Tuning a minibinder against a bacterial GP-PDE domain-containing protein

The target is a bacterial GP-PDE domain-containing protein, or possibly one domain of it: MSHPFLETQLPIAFAHRGGASDAPENTMPAFAKAIELGYTYLETDVHATRDGVLLAFHDDDLSRTCGVAGKISELDYSEVRNARVNGTERIPLLQDIFDAWPEARINIDCKSDAALPPLIEALRLPHVLDKVCVGSFSDKRLSVLRETFGPSLCSSLGPKQVALLRVRSWIGVVKPFEGALAAQIPLKQGPITLTDKRLVDDAHSAGLQVHVWTIDEPDEMEHLLNLGVDGIMTDRPLVLKQILQNKGLWHSPIA

The starting design is a 63-residue minibinder: DIAEPLAAVLPADLDDPAAKEAFKEFLDELDIDDEESAEALEELLEDNPNALEVFREYRRKKQ

Here is the predicted structure of the unmutated complex.
């Protein structure tokens, strides 16, 4: 099954949180640098304030990247807006990213229940569903999103579906998944290798693309490309670009 | 180390009724419909005797 988000020459390069190598994660400078390199796919995370403002931000609270206390979902935006990532950068609204790069394709991880209603409203805006893929570590949040938008939504497998894919692959069973178009998975989870050749082949037979996060080492990038994965999410966007260019696989219309 | 993959999807203690029911729901969604696949799953469970017994009981009830 296809969706405009996935219609591109493979493999896809995603700038994970905008690529943290030269700018703070999930900030407008990080996203801008990835776009300047020629990336057409960005990845980000969303949380919402108590009053429903949807932010590009990974953690539940402000402490790690902003150095101040507070869970985002327990604060109004007026309390959050003055926080600075790495002491310098504003926390972006998701809408800031859409406004700045309307042609970019955005992979969005819905990180909290508070983010779900404003994310749904953002997805209703014109042309947004075609340019977004949504994932979450909550099967319940994904179920709500899929019920709301049906086949117009591009989504990735939730944790239960990843477990089904992995176990089915081990026992030689291939069955399709409803509602999802991609397995977006790490190379390993604990002692378990998730992304091996058999799982990639079986995901493809089930109609899924395989996107692997977060891959920053050149030898792991090479390994995954040899396995036939359909995308790589990285914090080091220049490194991945150079590997793809050397293999003749860099397909950016801008540069 | 085949038993460790199932530890990532199973509760450690299937004596908890909620954990046992979650495992049965997983088995329903896994949807094993042939003997070869069922034997492969039993092999994966061999180091988790509680899960193996739940699976064997599950198979008997599905016949």
């Amino acid at each position: 099954m296809s969706h405009p988000f996935l219609e591109t020459q493979l493999p896809i390069a995603f700038a994970h949180r905008g690529g943290a190598s030269d700018a703070p994660e999930n900030t407008m400078p990080a996203f801008a640098k990835a776009i300047e390199l020629g990336y057409t796919y960005l990845e980000t995370d969303v949380h919402a304030t108590r009053d429903g403002v949807l932010l590009a931000f990974h953690d539940d609270d402000l402490s790690r990247t902003c150095g101040v206390a507070g869970k985002i979902s327990e604060l109004d935006y007026s309390e959050v807006r003055n926080a600075r990532v790495n002491g310098t950068e504003r926390i972006p609204l998701l809408q800031d990213i859409f406004d700045a790069w309307p042609e970019a394709r955005i992979n969005i991880d819905c990180k909290s229940d508070a983010a779900l209603p404003p994310l749904i409203e953002a997805l209703r805006l014109p042309h947004v569903l075609d340019k977004v893929c949504v994932g979450s570590f909550s099967d319940k949040r994904l179920s709500v999103l899929r019920e709301t938008f049906g086949p117009s939504l591009c989504s990735s497998l939730g944790p239960k579906q990843v477990a089904l894919l992995r176990v089915r692959s081990w026992i030689g069973v291939v069955k399709p998944f409803e509602g999802a178009l991609a397995a977006q998975i790490p190379l390993k989870q604990g002692p378990i290798t998730l992304t091996d050749k058999r799982l990639v082949d079986d995901a493809h037979s089930a109609g899924l693309q395989v996107h692997v996060w977060t891959i920053d080492e050149p030898d792991e990038m090479e390994h995954l490309l040899n396995l036939g994965v359909d995308g790589i999410m990285t914090d080091r966007p220049l490194v991945l670009k150079q590997i793809l260019q050397n293999k003749g696989l860099w397909h950016s219309p801008i540069a | 180390d085949i038993a460790e993959p199932l530890a990532a999807v199973l509760p450690a203690d299937l004596d908890d009724p909620a954990a046992k029911e979650a495992f049965k729901e997983f088995l329903d969604e896994l949807d094993i419909d042939d003997e070869e696949s069922a034997e492969a799953l039993e092999e994966l469970l061999e180091d988790n005797p509680n899960a193996l017994e739940v699976f064997r009981e599950y198979r008997r009830k599905k016949q």

The site centers on a target helix running from Pro159 to Ile171. Its Ala163, Leu164, Val167, Trp170 and Ile171 offer a hydrophobic surface, bordered by positively charged Lys160, Arg168 and, in the following loop, Lys175. The binder initially covers this surface with Val9 from helix 1, Phe26 and Leu30 from helix 2, Ile32 from a loop, and Ala40 and Leu44 from helix 3. All structures and binding effects here are computed predictions, not measurements.

Binding-wise, the Ile2Val/Pro11His variant is predicted to improve. In helix 1, Ile2 has no stable contact, whereas Val2 rests against target Pro159, Val162 and Gln189. Binder Leu6 and Leu10 also gain contacts with target Arg166 and Trp170, respectively, while position 11 stays off the target. Helix 1 seems to seat better, though either mutation could be responsible. Both are kept.

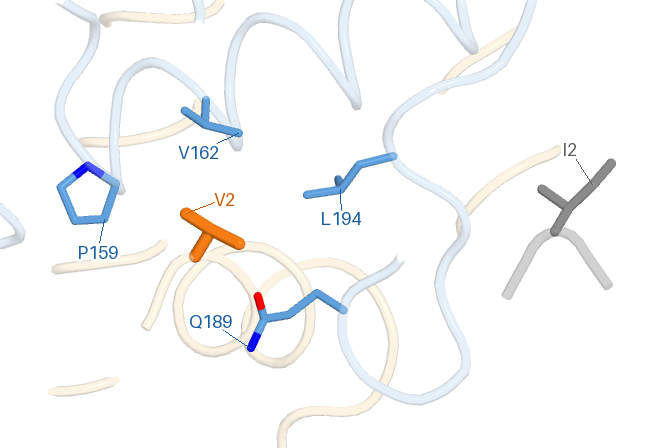
Ile2Val near target Pro159, Val162 and Gln189, with the old binder laid onto the new pose, the old side chain gray, the new one orange and target residues blue. Only one of the repeated predictions is pictured each time, with dashes for its possible hydrogen bonds; a bond that most other predictions lack is treated as absent in the text.

With Glu29Asp introduced, predicted affinity rises over the best design so far. This helix 2 residue keeps its salt bridge to target Lys160, its packing against Leu164 and its backbone hydrogen bond to Arg168, giving up only its packing against Lys160. The shorter acid may hold the same charge pair with less flexibility to lose. Asp29 is carried forward.

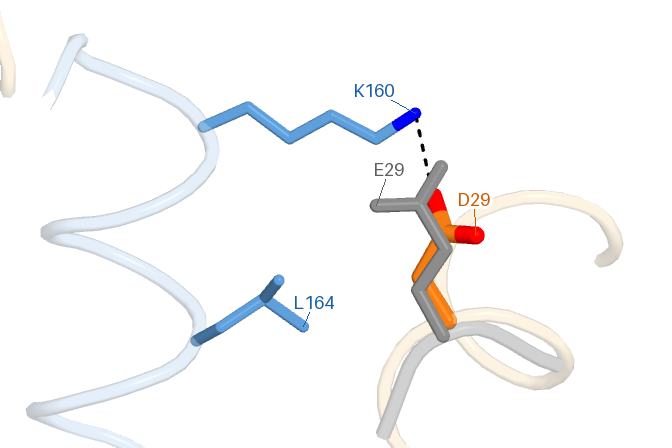
Glu29Asp beside target Lys160 and Leu164.

Here Asp31Tyr/Ser37Asp sharply lowers predicted binding and is dropped. Beforehand, loop residue Asp31 forms a salt bridge with target Lys175, and Ser37 in helix 3 grazes target Ile171 and Val173. The variant cannot be placed reliably on the target, so there are no new contacts to show which mutation does the harm.

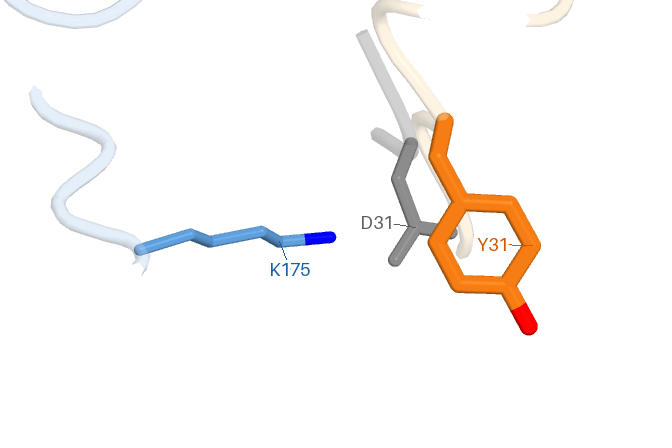
Asp31Tyr beside target Lys175.

Consider Asp31Gly/Asp33Glu. Relative to the best design so far, predicted affinity is raised, and both mutations stay. The two loop positions trade their salt bridges to target Lys175 for glancing contact, while binder Ser37 gains a hydrogen bond to the backbone of target Ile171. Glycine's flexibility may let the loop settle better, and those salt bridges appear dispensable.

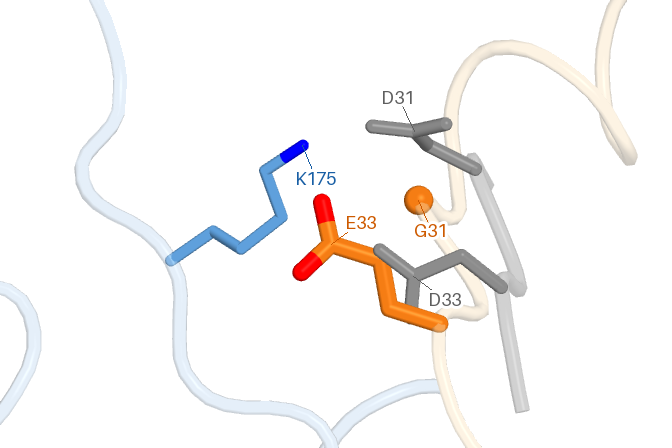
Asp31Gly/Asp33Glu with target Lys175.

The Phe26Ile/Gly31Lys variant is badly impaired in predicted binding and is set aside. Phe26 in helix 2 had covered target Ala163, Leu164 and Val167, while Gly31 only brushed target Val173 and Lys175. No dependable binding arrangement emerges now. A smaller, branched isoleucine may fit the ring's place poorly, but a lysine near target Lys175 could also hurt.

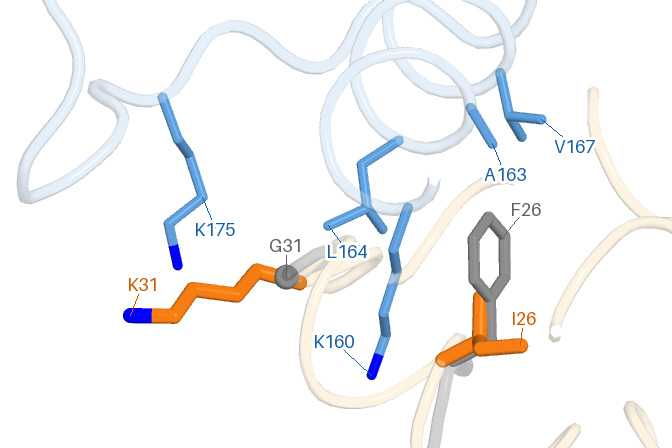
Phe26Ile/Gly31Lys laid onto the earlier pose, with target Ala163, Leu164, Val167 and Lys175.

With Leu10Ile/Glu33Leu introduced, computed affinity falls steeply, so neither is kept. Ile10 in helix 1 still meets target Trp170, but binder Leu6 loses its own contact with that ring, and Leu33 lacks the glutamate's light touch on target Lys175. Branching nearer the backbone may disturb helix 1 packing, or the loop may favor a polar residue.

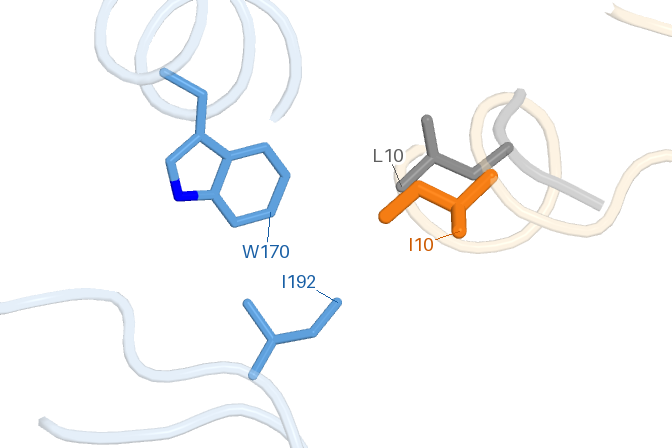
Leu10Ile near target Trp170 and Ile192.

Here Leu30Phe greatly lowers predicted binding, and leucine stays. Leu30 in helix 2 lies against target Leu164 and Val167 and makes a backbone hydrogen bond to Arg168. With phenylalanine the binder's placement becomes uncertain, suggesting that a rigid ring does not fit this space.

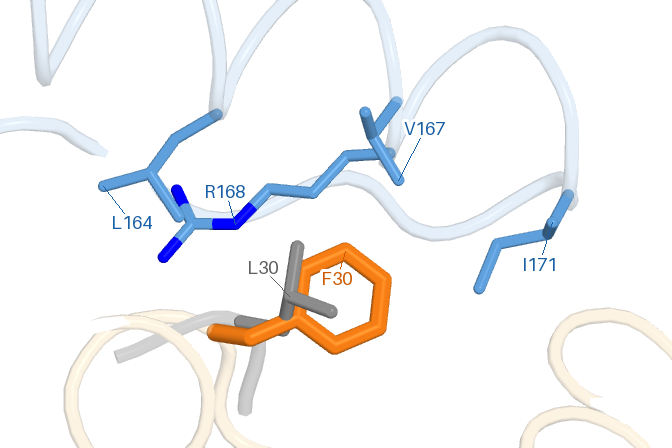
Leu30Phe among target Leu164, Val167, Arg168 and Ile171.

Consider Asp1Phe. Expected affinity is far below that of the best design so far. The terminal Asp1 only skims target Phe137, Pro159 and Gln189, whereas Phe1 packs against Phe137. The binder shifts, however, and its Ala3 and Leu6 lose target Gln189 and Trp170, respectively. The new aromatic contact seems to pull helix 1 out of place, and the mutation is discarded.

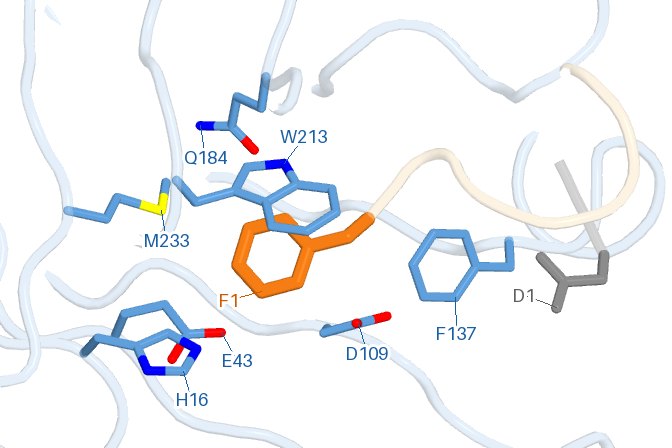
Asp1Phe, with the old binder laid onto the new pose, near target residues including Phe137, Trp213 and Met233.

Predicted binding is impaired in the Asp1Ser/Glu33Tyr variant, which is also discarded. Ser1 keeps the aspartate's faint contacts, and position 33 goes from grazing target Lys175 to grazing Gly172, Val173 and Val174. Binder Phe26 gains contact with target Lys160. Losing an acid near Lys175 may outweigh that gain, though the two mutations are not separated here.

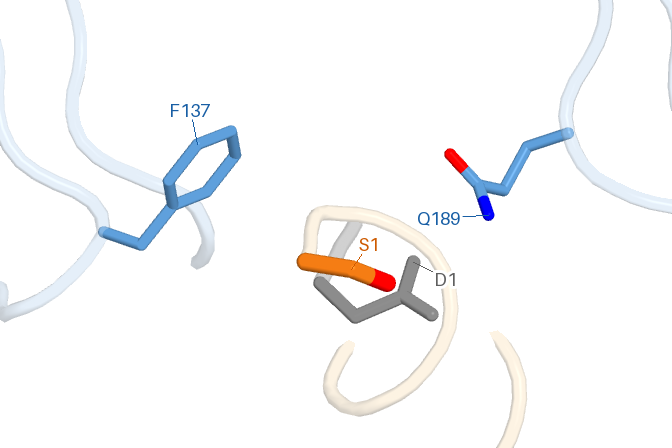
Asp1Ser near target Phe137 and Gln189.

With Pro5Tyr/Lys20Arg/Leu41Met introduced, modelled affinity rises, and all three are carried forward. In helix 1, Pro5 touches only target Pro159, while Tyr5 also reaches Lys160 and Ala163 and hydrogen-bonds to Asp139. Position 20 in helix 2 remains off the target, and Met41 in helix 3 meets target Ile171 as leucine did. Tyrosine's broader coverage is a plausible cause, but it is not tested alone.

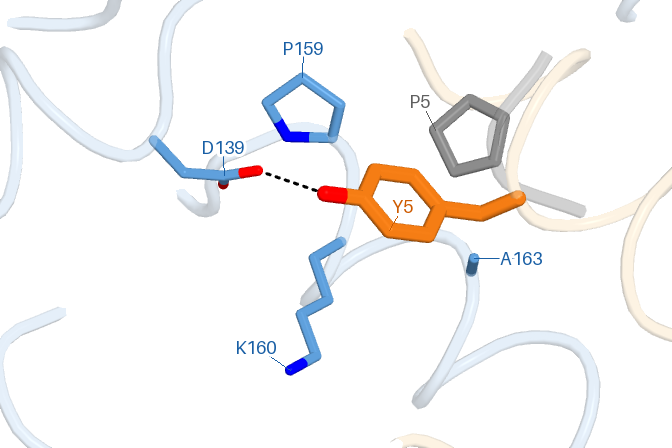
Pro5Tyr with target Asp139, Pro159, Lys160 and Ala163.

Here Met41Phe lowers predicted binding severely and is rejected. Methionine sits against target Ile171, but the phenylalanine variant has no trustworthy docked position. Since leucine and methionine both make this contact, the spot probably suits an aliphatic chain better than a broad ring.

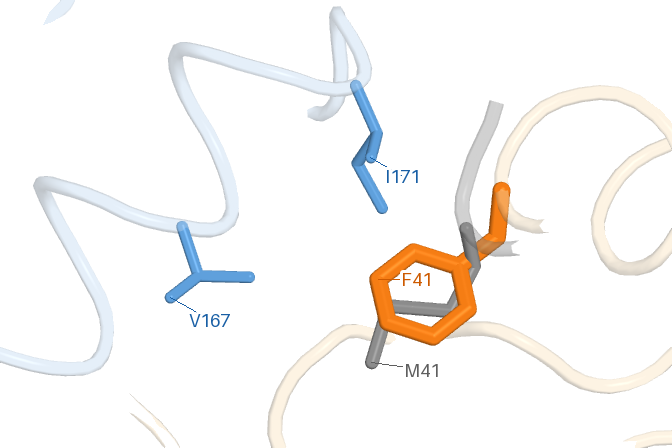
Met41Phe near target Val167 and Ile171.

Consider Phe26Tyr. Against the best design so far, predicted affinity is much lower, so Phe26 stays. Tyrosine retains the packing against target Leu164 and Val167 but replaces that against Ala163 with a hydrogen bond to its backbone. Burying a hydroxyl on this hydrophobic surface may cost more than the bond repays.

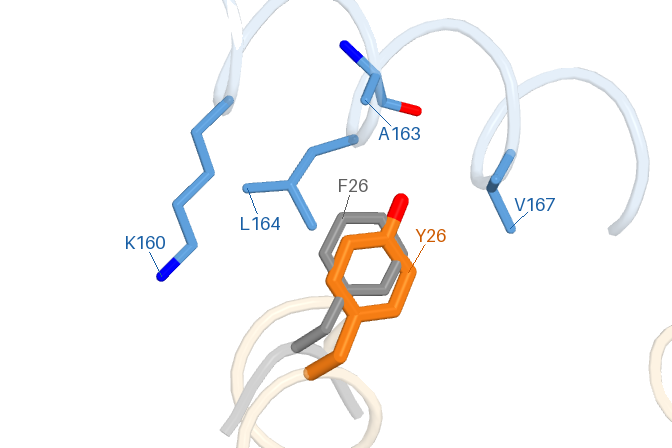
Phe26Tyr with target Lys160, Ala163, Leu164 and Val167.

Binding-wise, Ala3Val/Leu30Gly/Gly31Asp is predicted to be heavily impaired, and it is dropped. Ala3 in helix 1 had touched target Gln189, and Leu30 had covered target Leu164 and Val167, but the variant's contacts cannot be assigned with confidence. Leu30Gly is the natural suspect, since glycine removes a hydrophobic side chain and tends to weaken helices, although the other mutations may contribute.

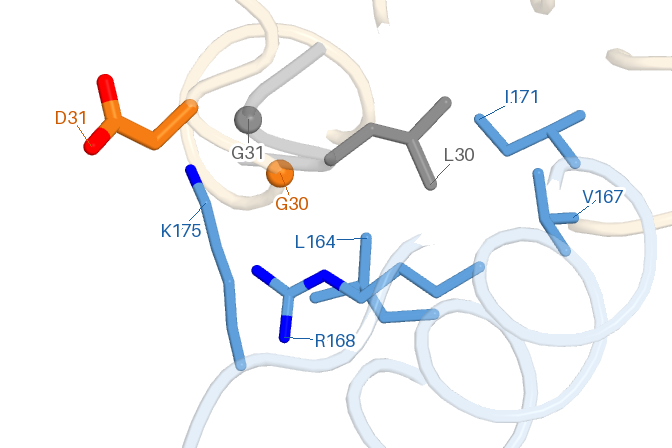
Leu30Gly/Gly31Asp with target Leu164, Val167, Arg168, Ile171 and Lys175.

With Leu30Met introduced, computed affinity falls, and leucine is again retained. Methionine preserves leucine's contacts and adds packing against target Arg168 and Ile171, so the contacts alone do not explain the loss. Leucine's compact branched shape may simply fit better.

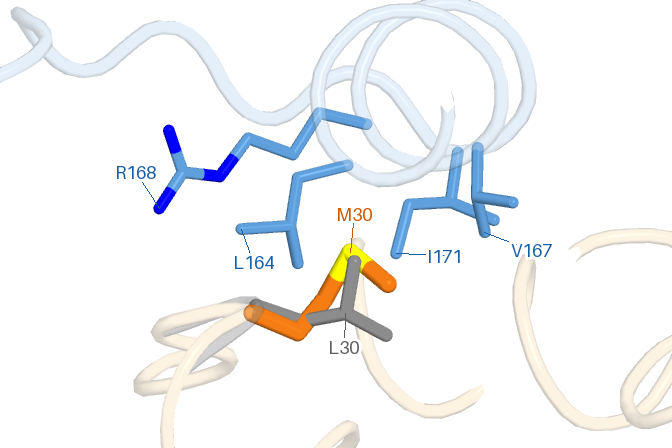
Leu30Met among target Leu164, Val167, Arg168 and Ile171.

Here Ala40Arg keeps predicted binding about steady and is not adopted. Both side chains touch target Ile171 from helix 3. Arginine's hydrocarbon stem may stand in for alanine while its charge points toward solvent.

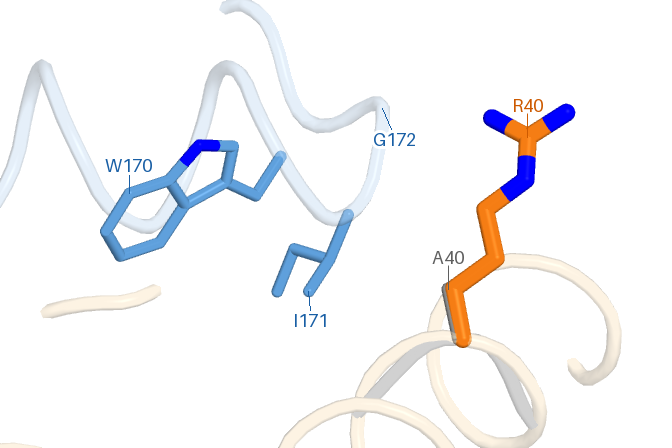
Ala40Arg beside target Trp170, Ile171 and Gly172.

Consider Asp1Ser/Leu27Val. Relative to the best design so far, predicted affinity is raised, and both are kept. Position 1 still only brushes target Pro159, and position 27 in helix 2 has no lasting contact before or after, but binder Glu25 gains a salt bridge to target Lys160. A small adjustment of helix 2 may be responsible. Asp1Ser also appeared in a losing pair, so its own effect is unclear.

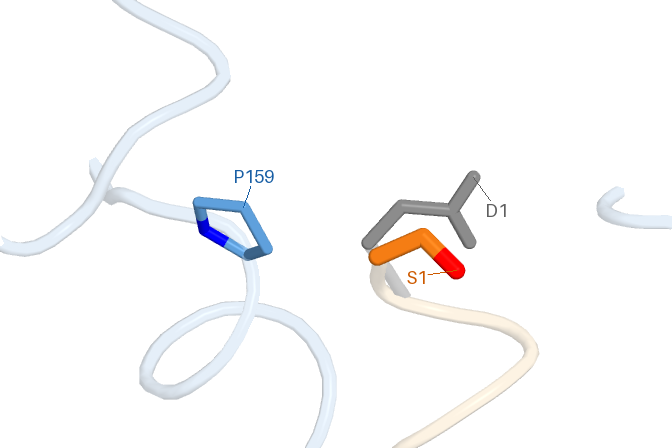
Asp1Ser near target Pro159.

The Ala8Leu variant is improved in predicted binding and is carried forward. Neither residue makes stable target contact from this helix 1 position. Binder Tyr5 even loses its hydrogen bond to target Asp139, and binder Glu25 its salt bridge to target Lys160. The contacts do not account for this gain.

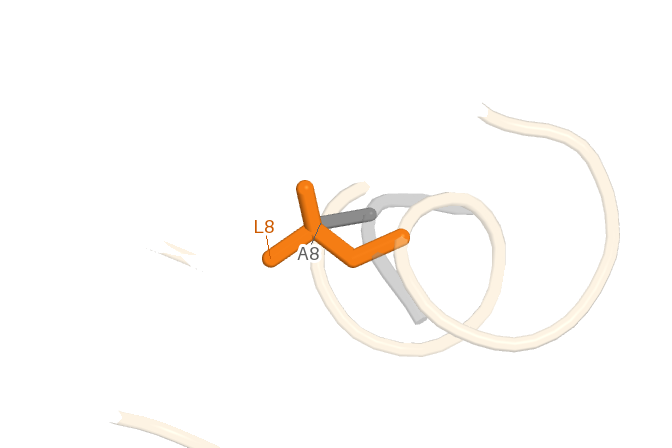
Ala8Leu, with no target residue close enough to draw.

With Phe26Trp introduced, expected affinity drops sharply, and phenylalanine stays. Tryptophan touches the same target residues, Ala163, Leu164 and Val167, so no lost contact explains the result. Its larger ring may crowd the interface.

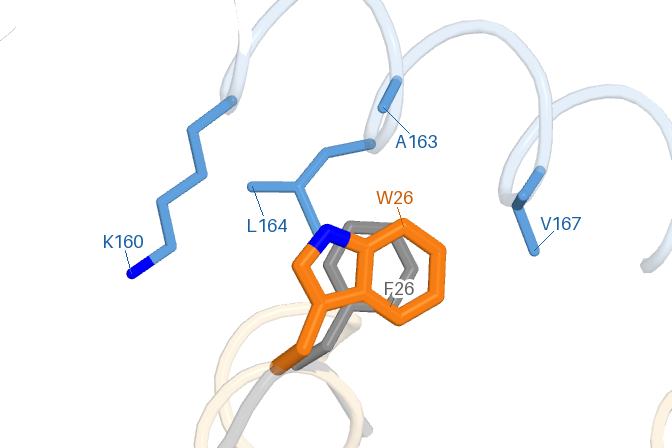
Phe26Trp with target Lys160, Ala163, Leu164 and Val167.

The best design overall is the Ala8Leu variant, which is predicted to bind far better than the start and has a confidently modelled interface. It inherits Ile2Val/Pro11His, Glu29Asp, Asp31Gly/Asp33Glu, Pro5Tyr/Lys20Arg/Leu41Met and Asp1Ser/Leu27Val.

Its sequence is: SVAEYLALVLHADLDDPAAREAFKEFVDDLGIEDEESAEAMEELLEDNPNALEVFREYRRKKQ

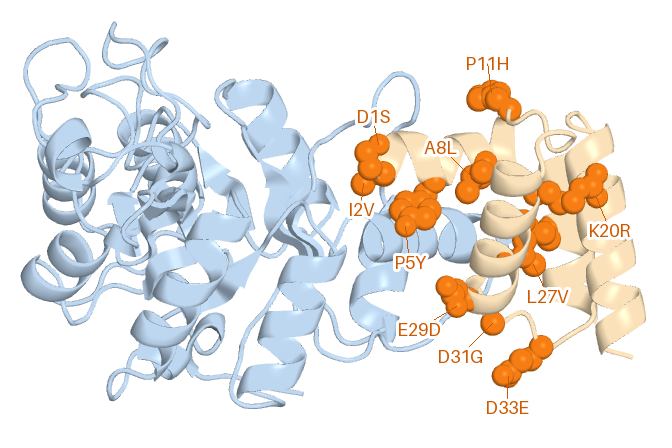
The final complex, with the target pale blue, the binder pale orange and side chains that differ from the start as orange spheres.

The predictions favor a binder that covers the target helix with closely sized hydrophobic side chains. At the center, binder Phe26 and Leu30 cover target Ala163, Leu164 and Val167. In helix 1, Val2, Ala3 and Tyr5 cover the region around target Pro159 and Gln189, while Leu6 and Leu10 reach target Ile192. Binder Leu10 and Leu44 meet target Trp170, and binder Ile32, Ala40 and Met41 gather around target Ile171, with position 40 also tolerating arginine. At the rim, the favored design has a short acid at 29 for target Lys160, glycine at 31, and a glutamate at 33 that forms a salt bridge with target Lys175 in the final model.

The predictions argue against a larger or more polar ring at binder position 26, methionine at 30, and phenylalanine at 1, 30 or 41. Less certainly, because they come with other mutations, bulky residues at 31 and uncharged ones at 33 are also disfavored. On this target, an added contact does not by itself mean better predicted binding, and preserving the hydrophobic fit appears to matter more.